User: The target is small ribosomal subunit protein bS6: MALRNYEVTYILDPTLGDDAVEGLKEKFSQNVSSAGGEIQDIKSWGKRRLAYELNGRLEGIYVTMRFDSDTGTAAELRRIMGLSDEVMRSMFVRTN

The starting nanobody, numbered sequentially along its chain, is: EVQLVESGGGLVQAGGSLRLSCVASGIAIEELPLAWYRQPPGNERDWVATIMFAYIRYADSVKGRFTVSRDNAKNTLYLQMNSLEPEDTATYYCWDIGGEIWGQGTLVTVSS

This is the structural model for those sequences.
């Protein structure tokens, strides 16, 4: 399967501590790498205000991960994030 | 209540330029991680560009031709579109990352 360039920005529950946030970043990056994808970059943007309430919150912790993977790996990561209570939103884009 | 309203679309000849605007209300634009999307007639929405704090990314199909910028005093996000091609014809939307509501968008038609 051909690799595509992806970028996901995900918004985490703002009450998470630093260790929990780092654990989730590692978990999601491992979902990609263990399936044969490659992590290009992970940027943390910290706690930010939201345009509107998500899960009863007016803030969220923003993280962006750039990665290369096949479409199946990206779809599975989207599914896993959607099942994660700590992830309030995610936005996947394919850059190529 | 936060709202994003797109404008500036129109009919333009291939090779031409347009600047789209996305005016925010209810929150300061510099606090919003925003994206431009487009929906060509009869197709699904395609990602165009993201501006998130100091981070700006473009889809490969528009890189070098489109530029995103903000005017915080006017609470407005811009999409400057240069060297337009017929395949750029679409309804253009701005959208925050957590957004559930797409606006009406602004139609751009590029004629050959």
């Amino acid at each position: 399967m051909a690799l595509r360039n992806y970028e996901v920005t995900y918004i985490l529950d703002p009450t998470l501590g630093d260790d929990a946030v780092e654990g989730l970043k590692e978990k999601f990056s491992q979902n990609v790498s263990s399936a044969g994808g490659e992590i290009q970059d992970i940027k943390s943007w910290g706690k930010r205000r939201l345009a509107y309430e998500l899960n009863g919150r007016l803030e969220g912790i923003y993280v962006t991960m750039r990665f290369d993977s096949d479409t199946g790996t990206a779809a599975e990561l989207r599914r896993i994030m959607g099942l994660s209570d700590e992830v309030m939103r995610s936005m996947f884009v394919r850059t190529n | 209540e936060v709202q994003l309203v797109e404008s500036g679309g129109g009919l333009v000849q291939a090779g031409g330029s347009l600047r789209l605007s996305c005016v925010a209300s209810g929150i300061a634009i510099e606090e919003l991680p925003l994206a431009w999307y487009r929906q060509p007639p009869g197709n699904e929405r395609d990602w165009v560009a993201t501006i998130m704090f100091a981070y700006i990314r473009y889809a490969d199909s528009v890189k070098g031709r489109f530029t995103v910028s903000r005017d915080n005093a006017k609470n407005t996000l811009y999409l400057q579109m240069n060297s337009l091609e017929p395949e750029d014809t679409a309804t253009y939307y701005c959208w925050d990352i957590g957004g559930e509501i797409w606006g009406q968008g602004t139609l751009v038609t590029v004629s050959s």

Model: The structures and binding effects are computed rather than measured, and may be mistaken.

User: What is the expected binding outcome of F53Y in the binder?

Model: Probably unchanged binding. In CDR2, F53 rests against target W45 and R48. Tyrosine keeps the R48 contact, loses W45 and makes no new hydrogen bond to the target. The starting nanobody remains the template, the best design so far.

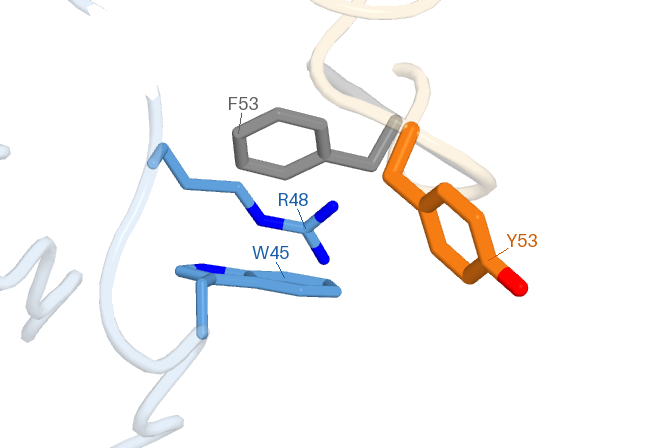
F53Y beside target W45 and R48, with the old side chain gray, the new one orange and target residues blue. Here and below, any dashes link polar atoms that lie close in one sampled model; a bond that most other predictions lack is treated as absent in the text.

User: Would Y55R/R57N hurt the binder's grip?

Model: Yes, it is predicted to weaken binding greatly. In the template's CDR2, Y55 hydrogen-bonds to target E7 and lies against K43, W45 and T64, while binder R57 forms a salt bridge with E7. Removing both may undo this attachment, but the mutant cannot be placed reliably.

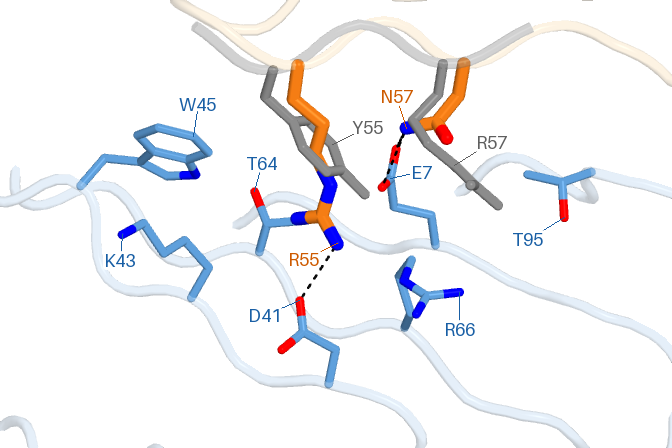
Y55R/R57N with target E7, K43, W45, T64 and R66.

User: Does E31L strengthen the binder's hold?

Model: Yes, predicted binding strengthens. This CDR1 residue trades a salt bridge with target R49 for packing against R49 and A51, suggesting that the patch suits a nonpolar side chain. The pose shifts, bringing binder I27 against target Y52. This mutant becomes the template.

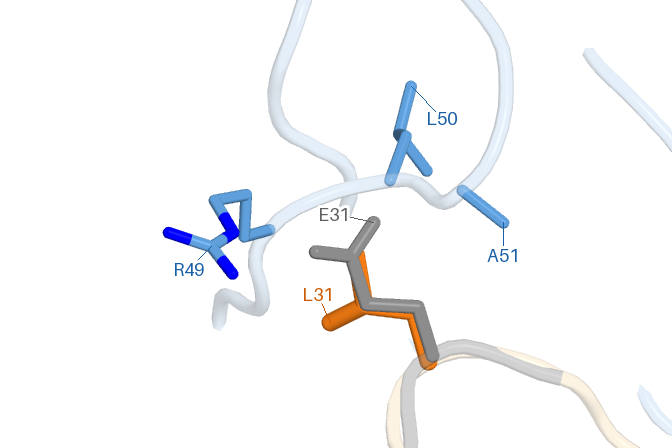
E31L near target R49 and A51, with the old binder laid onto the new pose.

User: Is T50R/M52V/F53Y/R57S a favourable change?

Model: No, it is predicted to be highly unfavourable. These CDR2 mutations shorten M52, which touches target T9, W45 and Y62, remove the salt bridge to target E7, and put a bulky arginine at position 50. No dependable pose emerges, and no single mutation can be blamed.

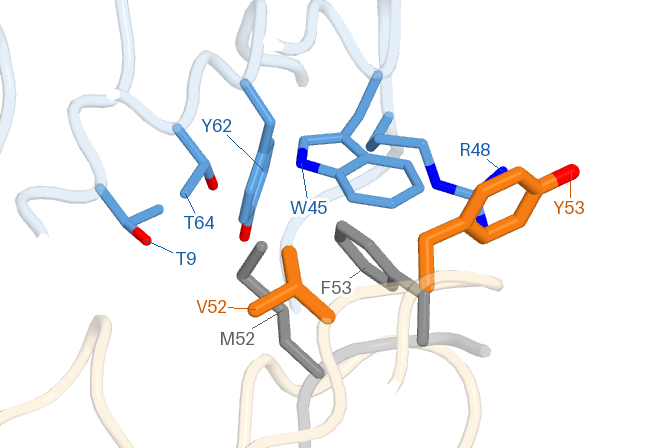
F53Y and M52V with target T9, W45, R48 and Y62.

User: Does L31F reduce affinity?

Model: No, predicted affinity seems steady. Phenylalanine covers target R49 and A51 just as leucine does, so the larger ring appears to add little. The template keeps L31.

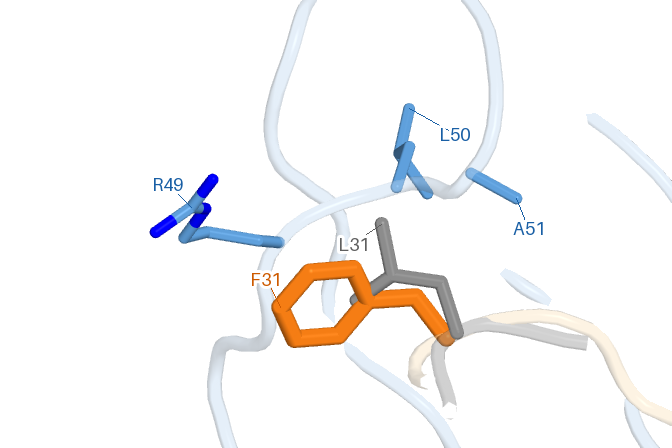
L31F beside target R49, L50 and A51.

User: What outcome is expected from L32R/G99F?

Model: Probably much weaker binding. In CDR1, R32 retains leucine's contact with target Y52, and F99 in CDR3 now presses on that ring too, while binder I27 loses it. Crowding or the added charge may be responsible.

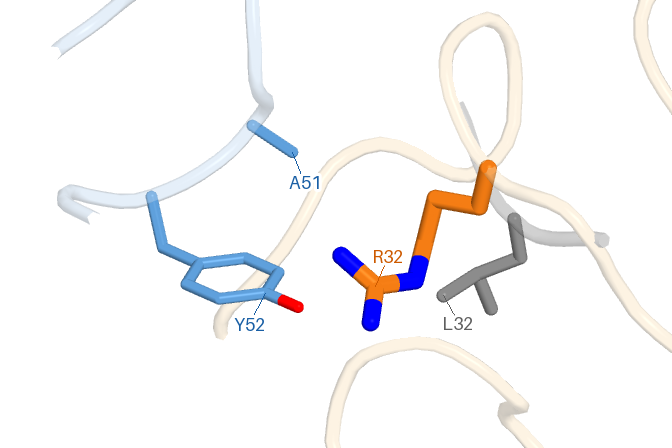
L32R with target A51 and Y52.

User: Would L32M/R57K loosen the grip?

Model: Yes, modelled binding weakens. Binder M32 leaves target Y52 and only grazes A51. Binder K57 loses arginine's salt bridge to target E7 yet stays near the positive R66, so it may keep the repulsion without the attraction.

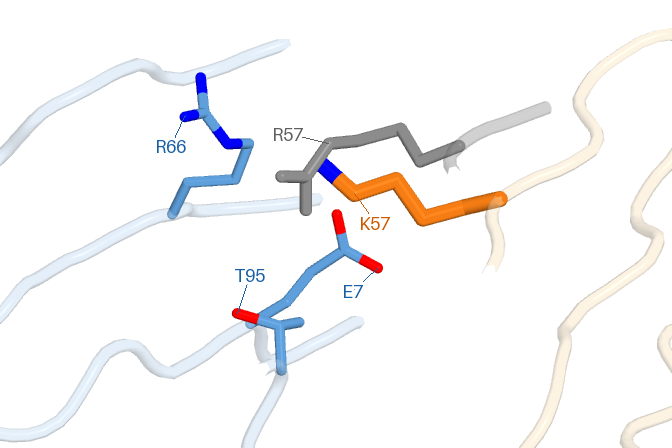
R57K with target E7, R66 and T95.

User: Does F53W/R57Y strengthen binding?

Model: No, computed binding gets far weaker. Binder W53 touches target W45, R48 and Y62 as phenylalanine does, but Y57 scarcely reaches target E7 and cannot form the salt bridge. The pose also shifts, costing CDR1 contacts. Either mutation could contribute.

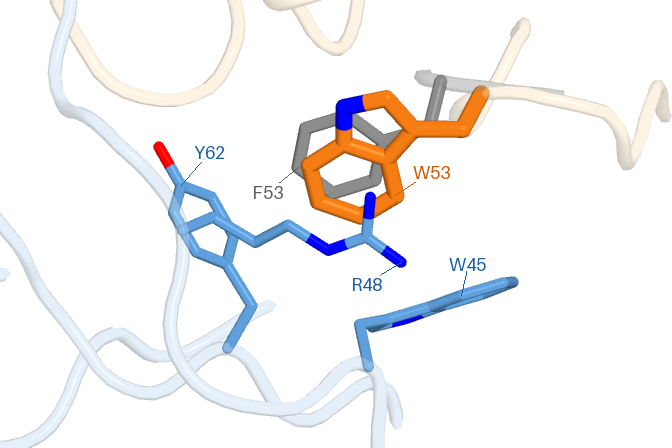
F53W beside target W45, R48 and Y62.

User: Could you say whether F53Y/Y55F is favourable?

Model: It is predicted to be very unfavourable. Binder position 55 loses its hydrogen bond to target E7, and the pose changes: F55 takes over the target patch of W45, R48 and Y62, while Y53 moves to target I11, Y52, L54 and R89. Since F53Y alone is neutral in the starting nanobody, the Y55 hydroxyl may help align this template.

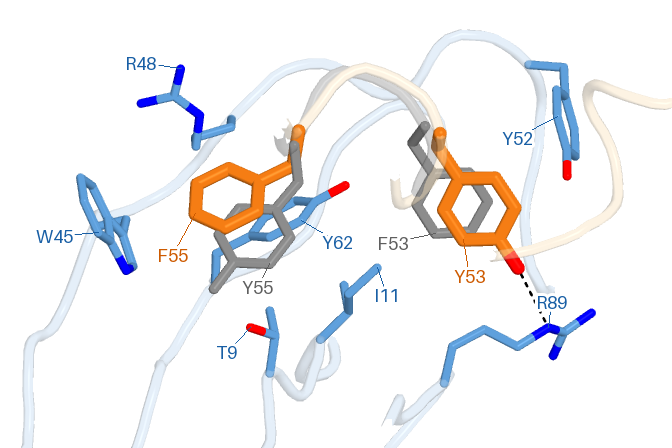
F53Y/Y55F with target W45, R48, Y52, Y62 and R89, with the old binder laid onto the new pose.

User: Does D96A/I97N lower affinity?

Model: Yes, predicted affinity falls sharply. In CDR3, A96 loses aspartate's hydrogen bond to target Y52. Binder N97 still touches target M91 and gains a hydrogen bond to R89, but gives up V93. The new bond apparently cannot make up for the old bond and isoleucine's hydrophobic packing.

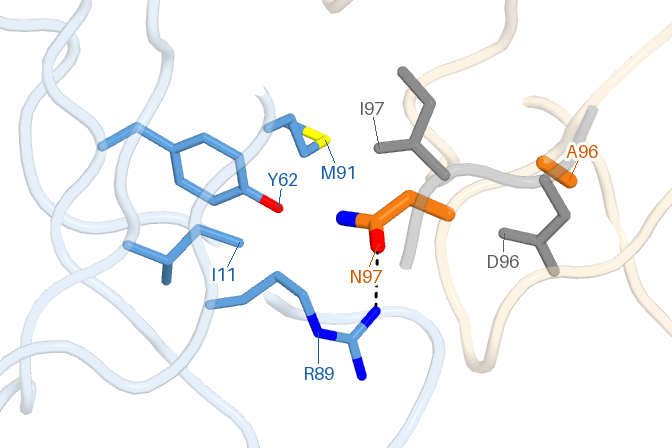
D96A/I97N near target R89 and M91, with the old binder laid onto the new pose.

User: What is the expected effect of G98L?

Model: Probably improved binding. This CDR3 position keeps its backbone hydrogen bond to target R89 and gains a side chain that lies against target Y52. Covering that ring plausibly outweighs the packing lost elsewhere on target M91 and V93. G98L joins the template.

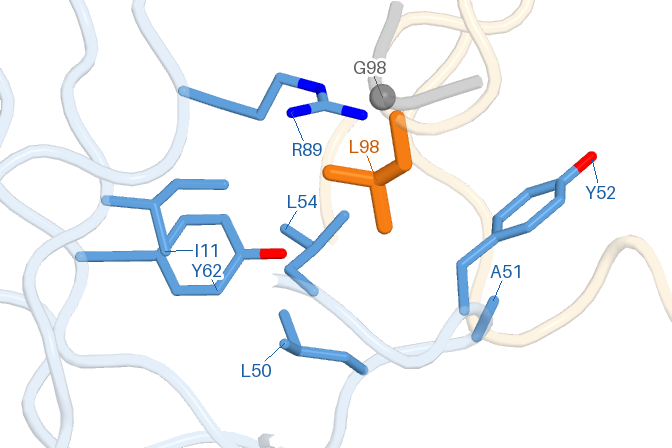
G98L near target Y52, L54 and R89, with the old binder laid onto the new pose.

User: Would P33Y hurt the grip?

Model: Yes, it is expected to weaken binding. In CDR1, proline only brushes target Y62, whereas tyrosine packs against it. However, binder I27 loses target Y52 and binder R57 stops packing against target E7, so fitting the ring may disturb other contacts.

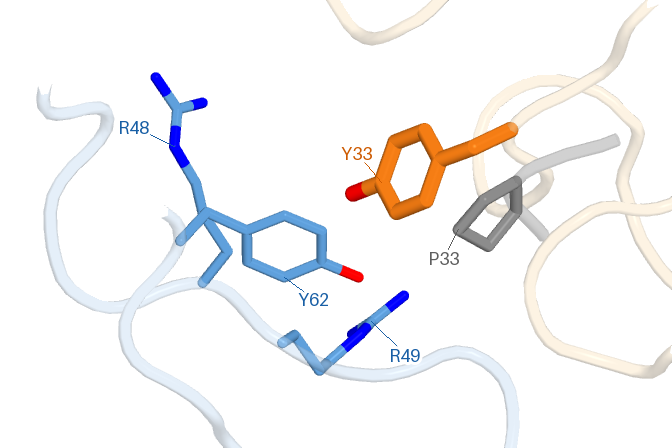
P33Y with target R48, R49 and Y62.

User: Does F53Y/A54D tighten the hold?

Model: Yes, modelled binding strengthens. Binder Y53 keeps target R48 and Y62, adds W45, and hydrogen-bonds to Y62 and the R49 backbone. Those bonds may help, though the mutations' effects cannot be separated. Neither alanine nor aspartate at neighbouring position 54 makes a lasting target contact, so its part is unexplained. Both mutations enter the template.

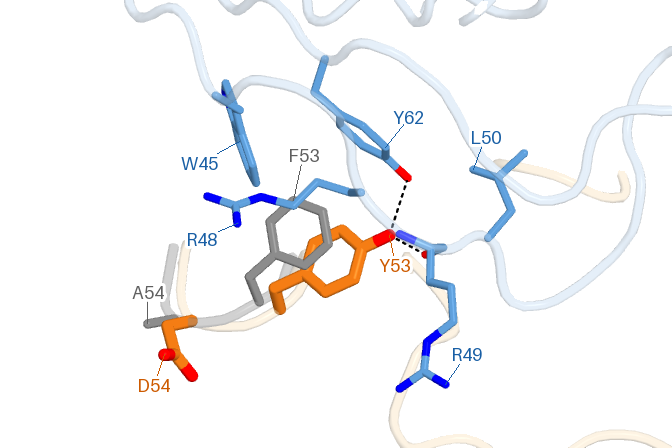
F53Y/A54D beside target W45, R48, R49 and Y62.

User: Is P33Y favourable on this template?

Model: No, the prediction is strongly unfavourable. Binder Y33 gains packing with target T9 and Y62 and a hydrogen bond to T9. But binder Y53 loses its bond to Y62, and binder I27 and L32 lose contacts, suggesting that the ring fits at their expense.

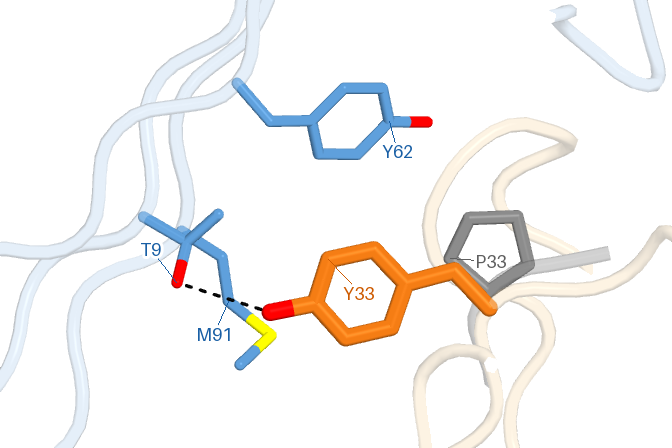
P33Y with target T9, Y62 and M91.

User: Does Y53F/R57N reduce affinity?

Model: No, computed affinity holds steady. Binder F53 keeps its packing but loses both hydrogen bonds. Binder N57 replaces the salt bridge to target E7 with a hydrogen bond and removes a positive charge near target R66. These effects may cancel, and the template stays as it is.

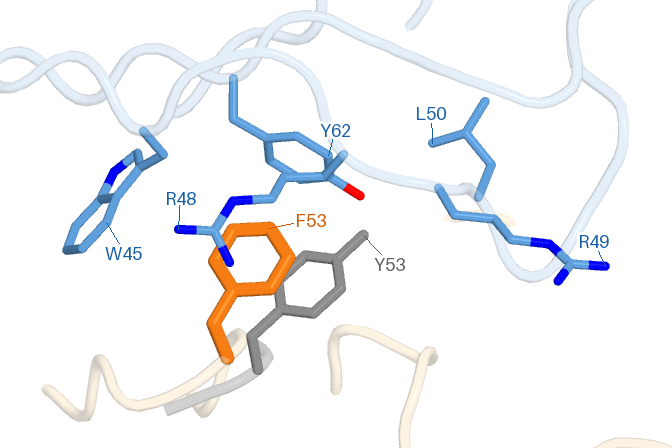
Y53F beside target W45, R48, R49 and Y62.

User: What outcome is expected from P33Y/Y53F?

Model: Probably greatly diminished binding. Unlike proline, binder Y33 hydrogen-bonds to target E7 and T9 and touches M91. Meanwhile binder position 53 loses its hydrogen bonds and Y55 loses its bond to E7. Removing the hydroxyl at 53 is apparently not enough to accommodate Y33.

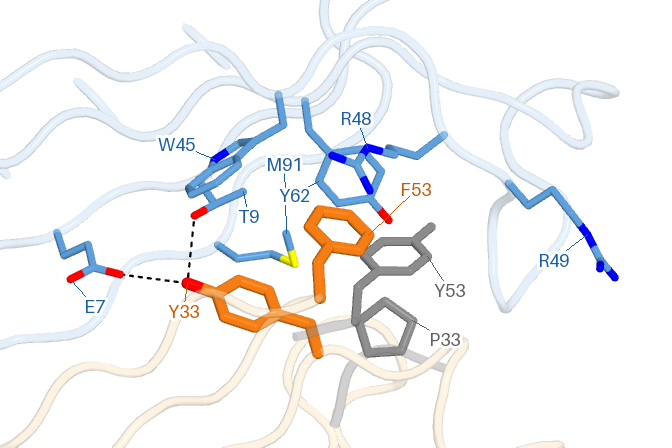
P33Y/Y53F with target E7, T9, W45, Y62 and M91.

User: Would P33Y/M52L/Y53F/R57N hurt the grip?

Model: No, it is predicted to improve it. Binder Y33 again bonds to target E7 and T9, but now binder T50, Y55 and N57 also hydrogen-bond to E7. Binder L52 keeps target W45 and swaps T9 for Y62, while F53 retains its packing.

Only M52L/R57N separates this mutant from the previous one, so together those mutations seem to accommodate Y33, perhaps by making room around target T9 and E7. This becomes the template.

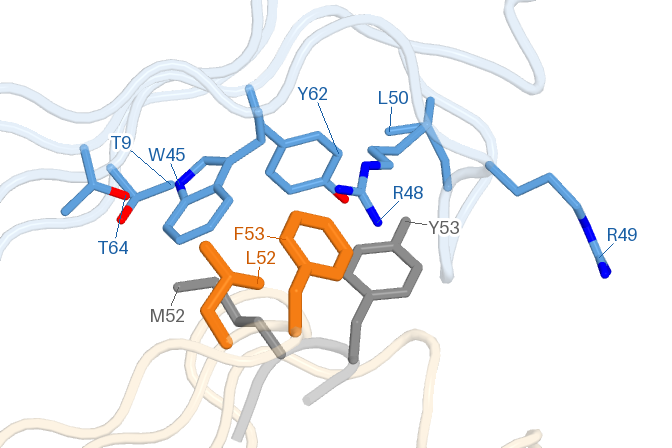
Y53F and M52L with target T9, W45, R48 and Y62.

User: Does Y55F strengthen the hold?

Model: No, predicted binding stays roughly where it is. Binder F55 loses the hydrogen bond to target E7, but still lies against E7, K43 and W45 and adds R66. The hydroxyl may be dispensable here because E7 has other partners. The template keeps Y55.

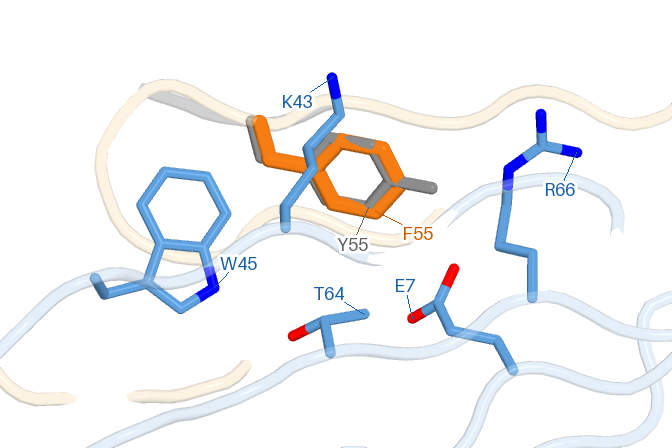
Y55F beside target E7, K43, W45 and R66.

User: Which design is best overall?

Model: The one carrying E31L/P33Y/M52L/A54D/R57N/G98L. It is predicted to bind far better than the starting nanobody, with a confidently modelled interface. Its sequence is: EVQLVESGGGLVQAGGSLRLSCVASGIAIELLYLAWYRQPPGNERDWVATILFDYINYADSVKGRFTVSRDNAKNTLYLQMNSLEPEDTATYYCWDILGEIWGQGTLVTVSS

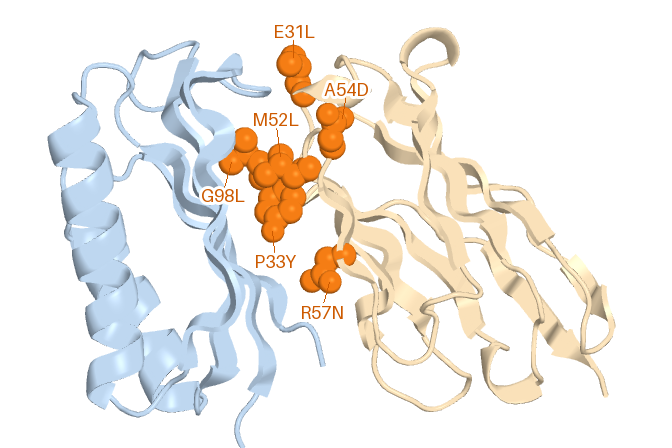
The final complex, with the target pale blue, the binder pale orange and side chains that differ from the start as orange spheres.

User: What does this target want from a binder?

Model: The predictions favour nonpolar packing around target R49, A51 and Y52, supplied by binder I27, leucine or phenylalanine at 31, and leucine at 98. They also favour keeping the binder's D96 and I97 pair, which provides a hydrogen bond to target Y52 and hydrophobic contact with M91.

On the target's strands, they favour aromatic rings at binder 53 and 55 against W45 and its neighbours, with framework W47 covering target V93 and T95. Target E7 is best served by neutral hydrogen-bond donors at binder 33, 50, 55 and 57, though Y33 is part of a gain only alongside L52, F53 and N57.

The predictions argue against adding Y33 without that support, combining R32 with F99, or stripping target E7 of its partners without supplying others.